# Mutating a minibinder against an Actinomadura ROK family protein

Target, a ROK family protein from Actinomadura, or possibly one domain of it: MADVTSEVRIVGAEGPDGLVLRTVGLAARGLPELRAEGLPPYLGDGWARVLGALARRLAATGEPPAELAPGVGIGFAEAADGALLPVPPLGRDTAEWRREVLLRLFPEARS

Starting minibinder, 82 residues: SRRSRFYVMFPVPAGGEEQPAFPRFEVDGDWTLDDAEVSIRREDGRLVVEIVLRLSSEDGPRVVRAVIRFRDAAELLRYAAR

In silico complex, binder last:
Amino acid sequence: MADVTSEVRIVGAEGPDGLVLRTVGLAARGLPELRAEGLPPYLGDGWARVLGALARRLAATGEPPAELAPGVGIGFAEAADGALLPVPPLGRDTAEWRREVLLRLFPEARS
Amino acid sequence: SRRSRFYVMFPVPAGGEEQPAFPRFEVDGDWTLDDAEVSIRREDGRLVVEIVLRLSSEDGPRVVRAVIRFRDAAELLRYAAR
Repeated sequence: MADVTSEVRIVGAEGPDGLVLRTVGLAARGLPELRAEGLPPYLGDGWARVLGALARRLAATGEPPAELAPGVGIGFAEAADGALLPVPPLGRDTAEWRREVLLRLFPEARS
Repeated sequence: SRRSRFYVMFPVPAGGEEQPAFPRFEVDGDWTLDDAEVSIRREDGRLVVEIVLRLSSEDGPRVVRAVIRFRDAAELLRYAAR
């Protein structure tokens, strides 16, 4: 049996307001695709890993998580095309939150 | 500009762990990247990366295929770095 979660691809494109990252393959399973927009390029590698992890969790449970790790909250905004966009919890600065997520999920990124 | 810039995640096998890399690709023209598939396998002591990009424009779809060979994971990671 092939692991369905291993078929989700992460791709990116430079846009006018920064890097756009998105998943491909979740829609084939009846799940929303994930997308992050307006990323500064230096966050691209890390946030591609975040989207991959979110996609695996979404595929496994059928629902987006409320936390990425203990104490690391996440929300989702729904785009017009049905994609889910990770957003910071209420009251958090987006740029600061995006960096914190990487440091908390990938401690090796602190060097 | 008439170039499109894309990123595709490479799940690089390094030391028994998968280490993702996110190299940038440039393609002449104004394209949308609809999908990208990456397979990485070991062949004759080398890493072989096969990439398939599924692109679209107002003139229709296009598939770009590339096969790249690397001596080891370190070389592949250097290729993927800016």

The site combines a target strand, R9 to E14, with neighbouring strand residues and a helical surface. The binder's first strand pairs with it through backbone hydrogen bonds from R5, Y7 and M9 to target E14, G12 and I10, respectively. Its second strand meets the helical surface, while its third reaches target R9, V11, R22 and V24.

All structures and binding outcomes here come from computation, not experiment. Each mutant is built from and compared with the reference, the best design so far.

## 1. R5K and L33F

R5K with L33F is predicted to weaken binding greatly, so the starting design remains the reference. Binder R5 forms a salt bridge with target E14, and binder L33 rests against target V11. Although charge and hydrophobicity are conserved, the mutant cannot be placed reliably, leaving the cause unclear.

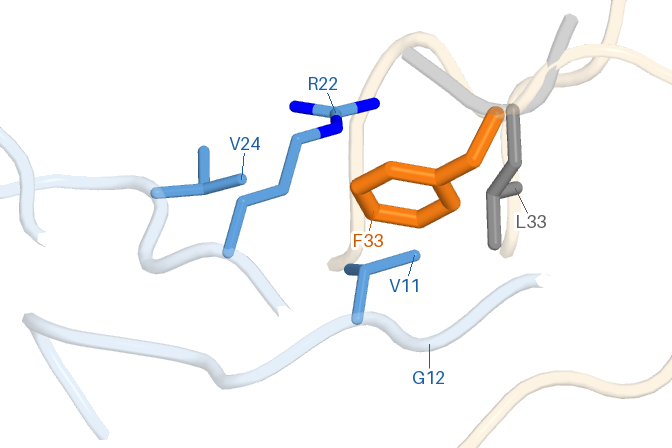
L33F near target V11 and R22, with the old side chain gray, the new one orange and target residues blue. Throughout, dashed lines are the polar contacts of just the one model drawn; the description keeps to bonds found in a majority of the models.

## 2. Y7M and A36L

Together, Y7M and A36L weaken predicted binding and are dropped. Methionine keeps the backbone bond to target G12 but loses tyrosine's contacts with E14 and L19. Binder L36 gains target V11, but the binder shifts and sheds some second-strand contacts. The losses apparently outweigh the new packing.

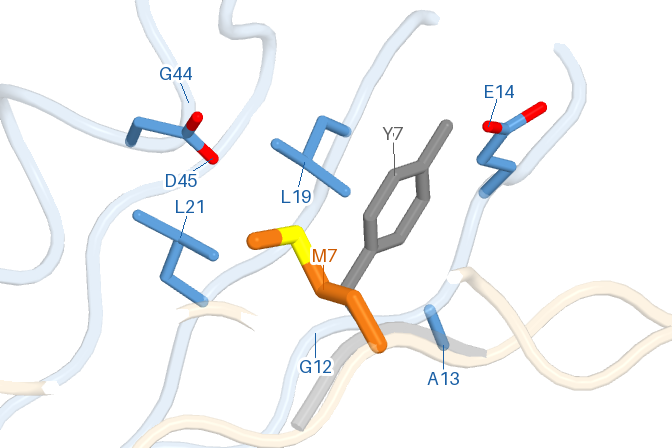
Y7M beside target G12, E14 and L19.

## 3. Y7W and E58P

Y7W plus E58P is predicted to strengthen binding, and this mutant becomes the reference. Tryptophan retains the hydrogen bonds to target G12 and E14 while reaching P41, G44 and D45. Its larger ring plausibly bridges strand and helix, offsetting packing lost elsewhere. Binder position 58 makes no lasting target contact, though proline could contribute by stiffening its loop.

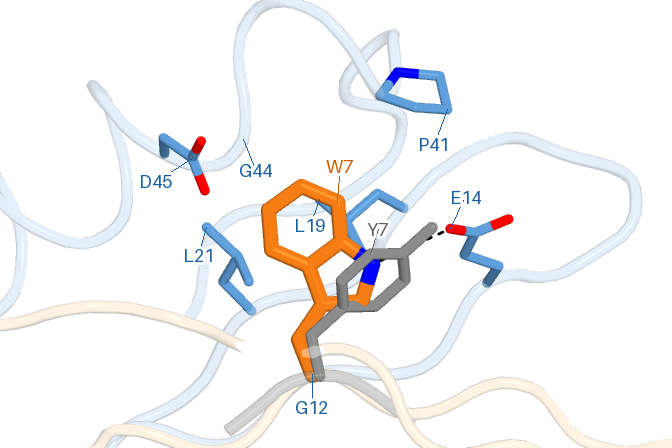
Y7W among target E14, L19, P41, G44 and D45.

## 4. F22M and A74E

With F22M and A74E, modelled binding weakens sharply, and neither is kept. Binder F22 lies against target I10 and A48, whereas binder A74 sits in a helix outside the interface. No dependable complex emerges; either losing the ring or disturbing the helix could be responsible.

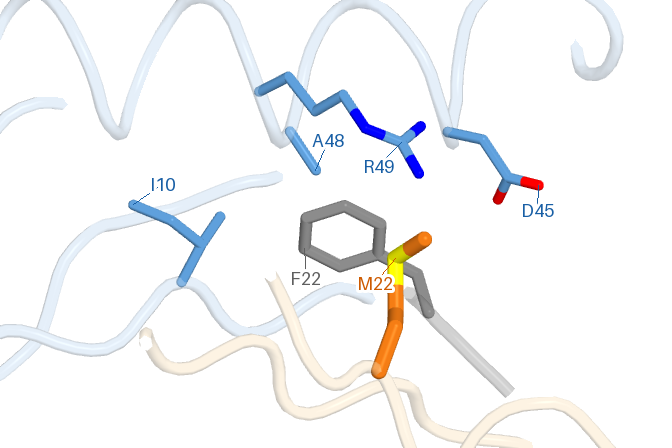
F22M near target I10 and A48.

## 5. L33R and D34E

The pair L33R and D34E is expected to weaken binding severely, so the reference stands. Both original residues make backbone hydrogen bonds to target R22. The mutant's placement is uncertain, but charged arginine is probably a poor substitute for leucine against hydrophobic target V11.

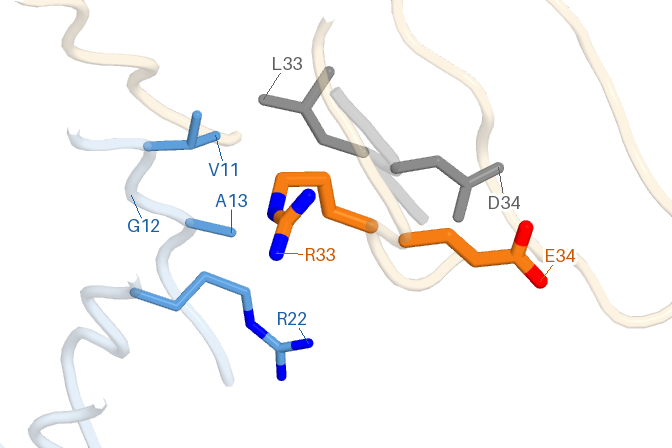
L33R and D34E beside target V11 and R22.

## 6. L33W and D35M

Combining L33W with D35M greatly weakens predicted binding, and both are discarded. Methionine cannot reproduce binder D35's salt bridge to target R9, and tryptophan may crowd target V11. Without a trustworthy bound model, these explanations remain inferences.

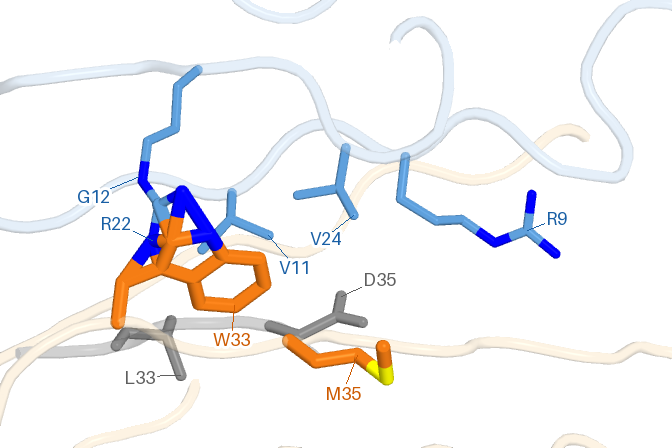
L33W and D35M near target R9, V11 and V24.

## 7. R5H, W7Q, V8R and M9F

R5H, W7Q, V8R and M9F are predicted to weaken binding drastically and are not retained. They rewrite much of the pairing strand, removing the arginine that attracts target E14 and the ring that covers L19 and P41. No reliable arrangement results, suggesting that backbone pairing needs side-chain support.

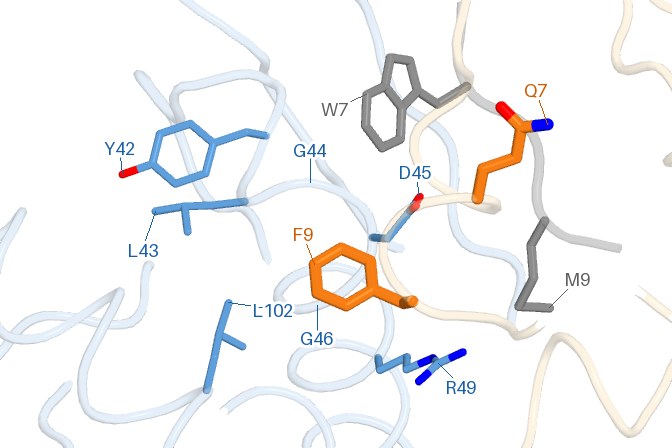
W7Q and M9F superimposed on the reference pose, with target G44, D45 and R49.

## 8. F6L, W7Y, M9G and F22Q

After F6L, W7Y, M9G and F22Q, computed binding is far weaker, and the reference holds. The new contacts are uncertain. Tyrosine served at binder position 7 initially, but glycine removes the side chain against target I10 and may loosen the strand, while glutamine brings polarity near target A48.

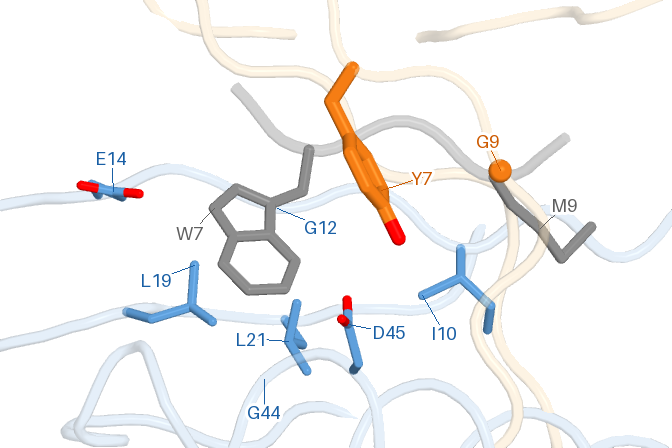
W7Y and M9G overlaid on the reference pose, near target I10, G12 and E14.

## 9. S1E, W7F, M9L and F22L

The set S1E, W7F, M9L and F22L strongly weakens predicted binding and is rejected. Binder S1 has no stable target partner; the other positions stay hydrophobic but change shape around target I10, L19 and A48. The complex becomes uncertain, hinting that hydrophobicity alone is insufficient.

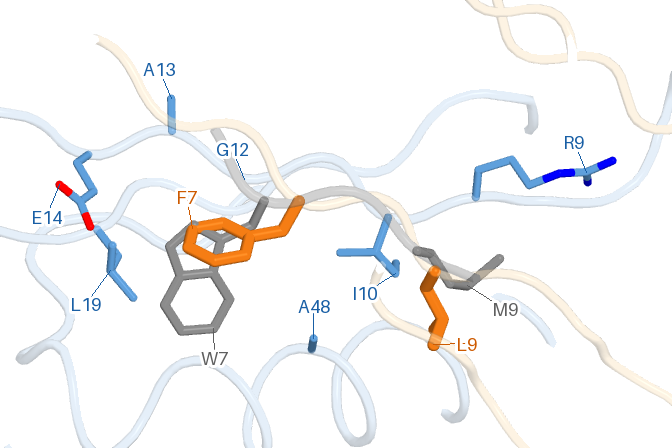
W7F and M9L near target I10, L19 and A48.

## 10. M9E and D35P

M9E and D35P are expected to weaken binding greatly, and neither carries forward. Glutamate puts charge beside hydrophobic target I10, while proline removes the salt bridge to target R9 and a backbone hydrogen-bond donor. Either might explain why no convincing complex is found.

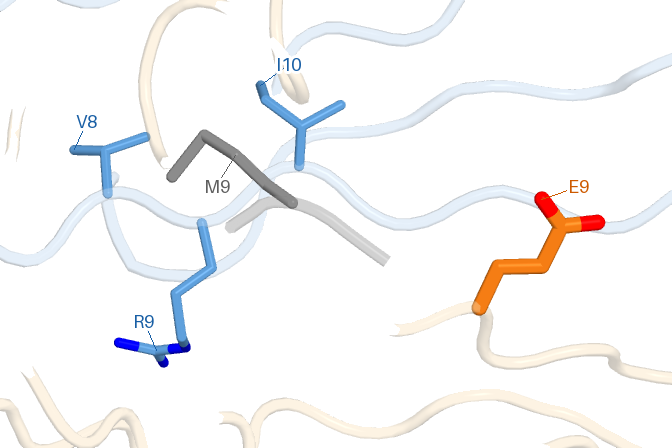
M9E superimposed on the reference pose, beside target V8, R9 and I10.

## 11. R5K, F6R, A36E and E37T

Introducing R5K, F6R, A36E and E37T weakens modelled binding severely, leaving the reference unchanged. Binder F6 normally covers target A13, and binder E37 leans against target R9. Replacing them may cost both contacts, although the mutant's position is too uncertain to tell.

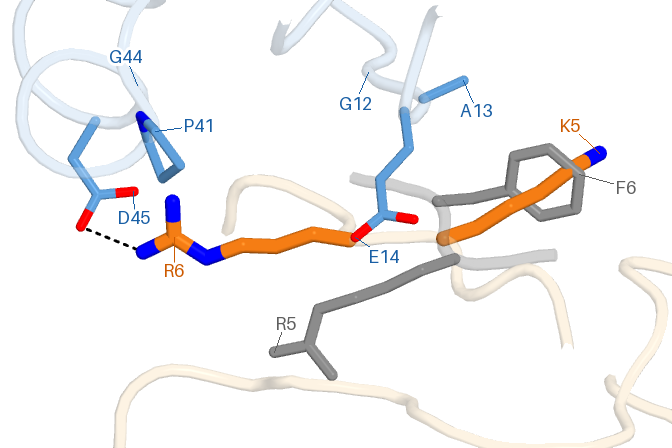
F6R and R5K near target A13 and E14.

## 12. V8F and P23G

V8F with P23G strengthens predicted binding, and both enter the reference. Where valine only grazes target I10, phenylalanine settles against V11. Binder position 23 has no persistent target contact, but glycine may let the second strand adjust. Binder M9 gains target A48 and R49, and binder P20 also reaches R49, while binder F22 leaves target I10 and A48. Neither mutation can be credited alone.

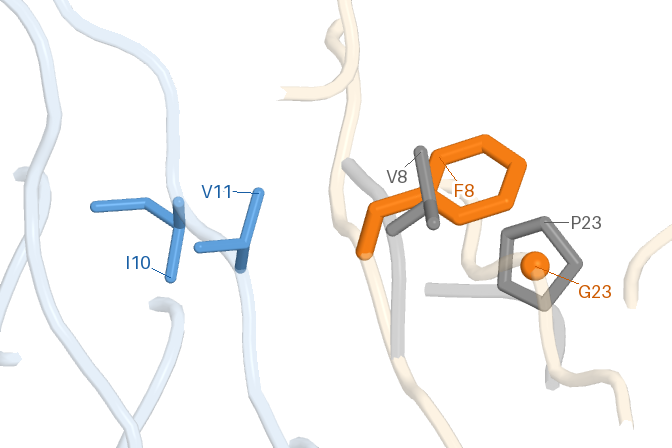
V8F and P23G with target I10 and V11.

## 13. F8Y and R24A

F8Y and R24A are predicted to weaken binding sharply and are set aside. Binder R24, initially paired with target E14, now forms a salt bridge with target D45, which alanine cannot make. Tyrosine also adds a hydroxyl near nonpolar target V11. Both could matter, but no reliable structure distinguishes them.

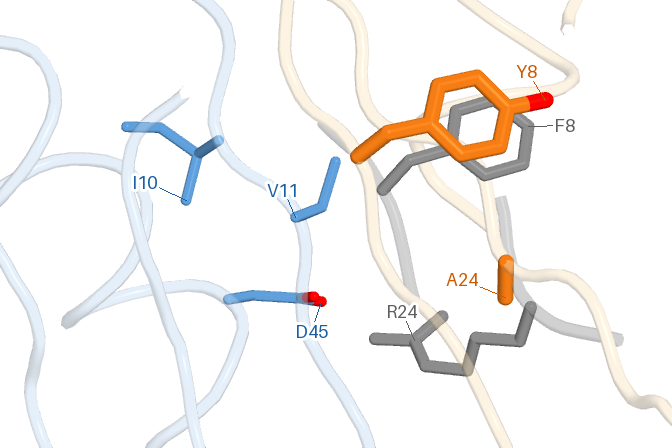
F8Y and R24A with target V11 and D45.

## 14. F22L and D35S

With F22L and D35S, predicted binding weakens, so the reference stays. Leucine keeps contact with target D45 but loses R49, and serine gives up target R9 and V24. The binder shifts, and an added backbone bond from its M9 to target R9 apparently fails to compensate.

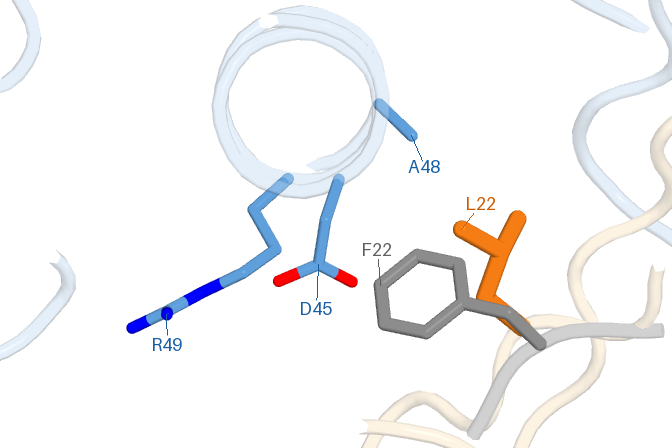
F22L beside target D45, A48 and R49.

## 15. W7F and E18S

W7F plus E18S leaves predicted binding essentially unchanged, and the reference is retained. Phenylalanine preserves the backbone bond to target G12 and finds L21, but loses L19, the helix contacts and the E14 hydrogen bond. Binder position 18 stays outside the interface. An aromatic ring may therefore matter more at position 7 than those particular contacts.

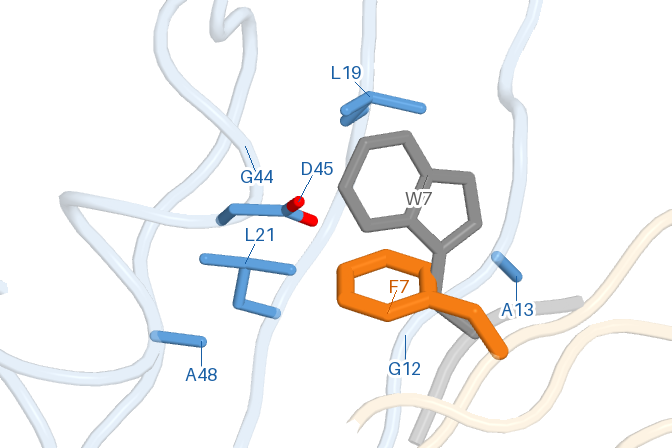
W7F near target G12, L19 and L21.

## 16. L33I and D35P

Pairing L33I with D35P is expected to weaken binding drastically; both are dropped. The bound arrangement is unresolved, but proline again removes the charge facing target R9 and may distort the third strand. Isoleucine's different branching could also fit target V11 less well.

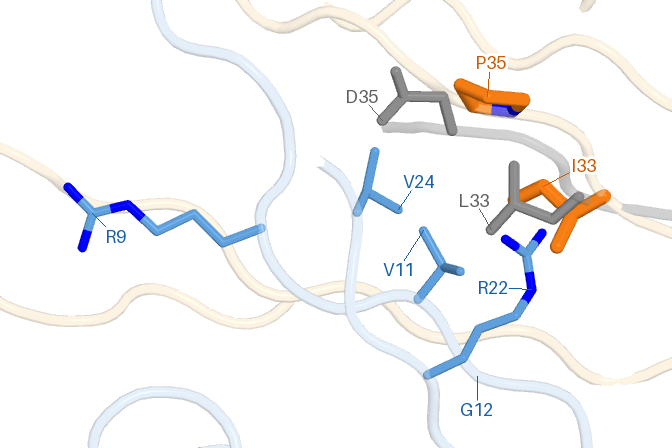
L33I and D35P near target R9, V11 and R22.

## 17. W7N and D35W

W7N and D35W greatly weaken computed binding and go no further. A small polar residue replaces the ring over target G12 and L19, and a bulky neutral one replaces the acid beside target R9. No credible complex forms in the model, plausibly because two anchors change at once.

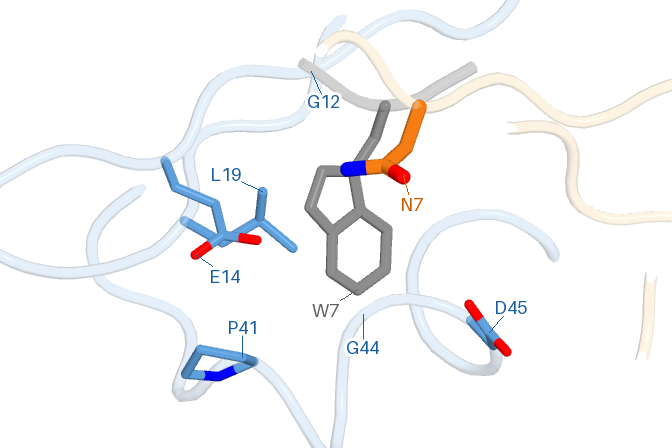
W7N overlaid on the reference pose, among target G12, L19 and P41.

## 18. F22M, R42E, D59R and I68V

F22M, R42E, D59R and I68V together are predicted to strengthen binding, and all join the reference. Methionine keeps target D45 but loses R49, binder W7 loses target D45, and the other mutated positions make no sustained target contact. The contacts do not explain the gain. F22M also appears in mutant 4, so the opposite outcomes presumably reflect its companion mutations or the changed reference.

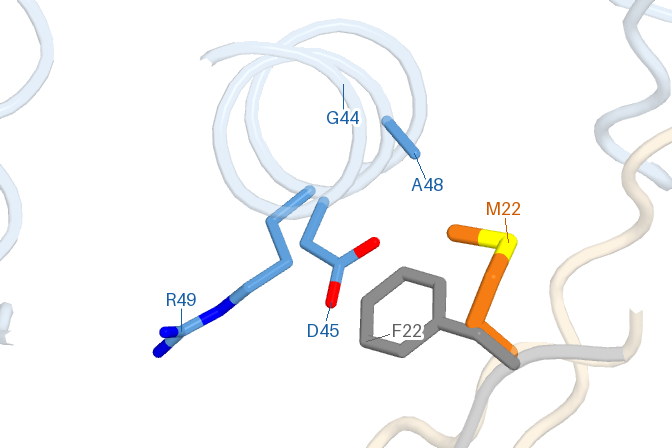
F22M beside target D45, A48 and R49.

## The resulting design

Mutant 18 is the best overall and is predicted to bind far more strongly than the starting design, with a confidently modelled interface. It carries Y7W, V8F, F22M, P23G, R42E, E58P, D59R and I68V.

Final sequence: SRRSRFWFMFPVPAGGEEQPAMGRFEVDGDWTLDDAEVSIREEDGRLVVEIVLRLSSPRGPRVVRAVVRFRDAAELLRYAAR

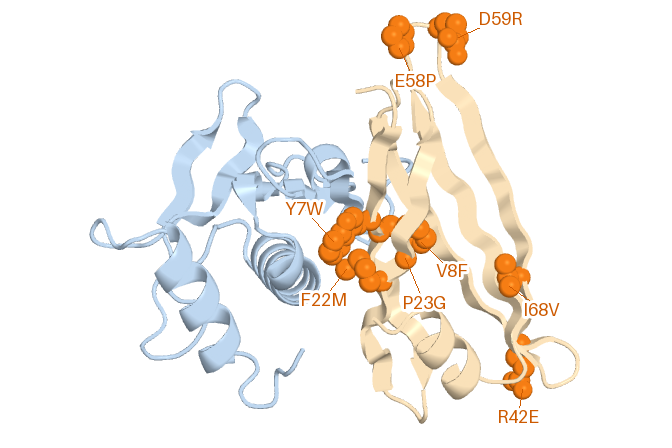
The final complex, with the target pale blue, the binder pale orange and side chains that differ from the start as orange spheres.

## What this target wants

The predictions favor a binder strand paired with target I10, G12 and E14 and supported by its side chains: R5 for the E14 salt bridge, F6 against target A13, an aromatic at position 7, and flexible, hydrophobic M9 between target I10 and the helix. Tryptophan is retained at position 7, although phenylalanine fares similarly in one background. F8 with G23 is favored as a pair.

Around this core, they favor binder L33 against target V11, acidic D35 opposite target R9, and basic R24 opposite target D45. Binder position 22 accepts phenylalanine or methionine, depending on context.

Changes to avoid include nonaromatic residues at binder position 7, glycine or charge at 9, and replacement of L33 or D35. Each accompanies weaker predicted binding, but always alongside other mutations, so these preferences remain inferences.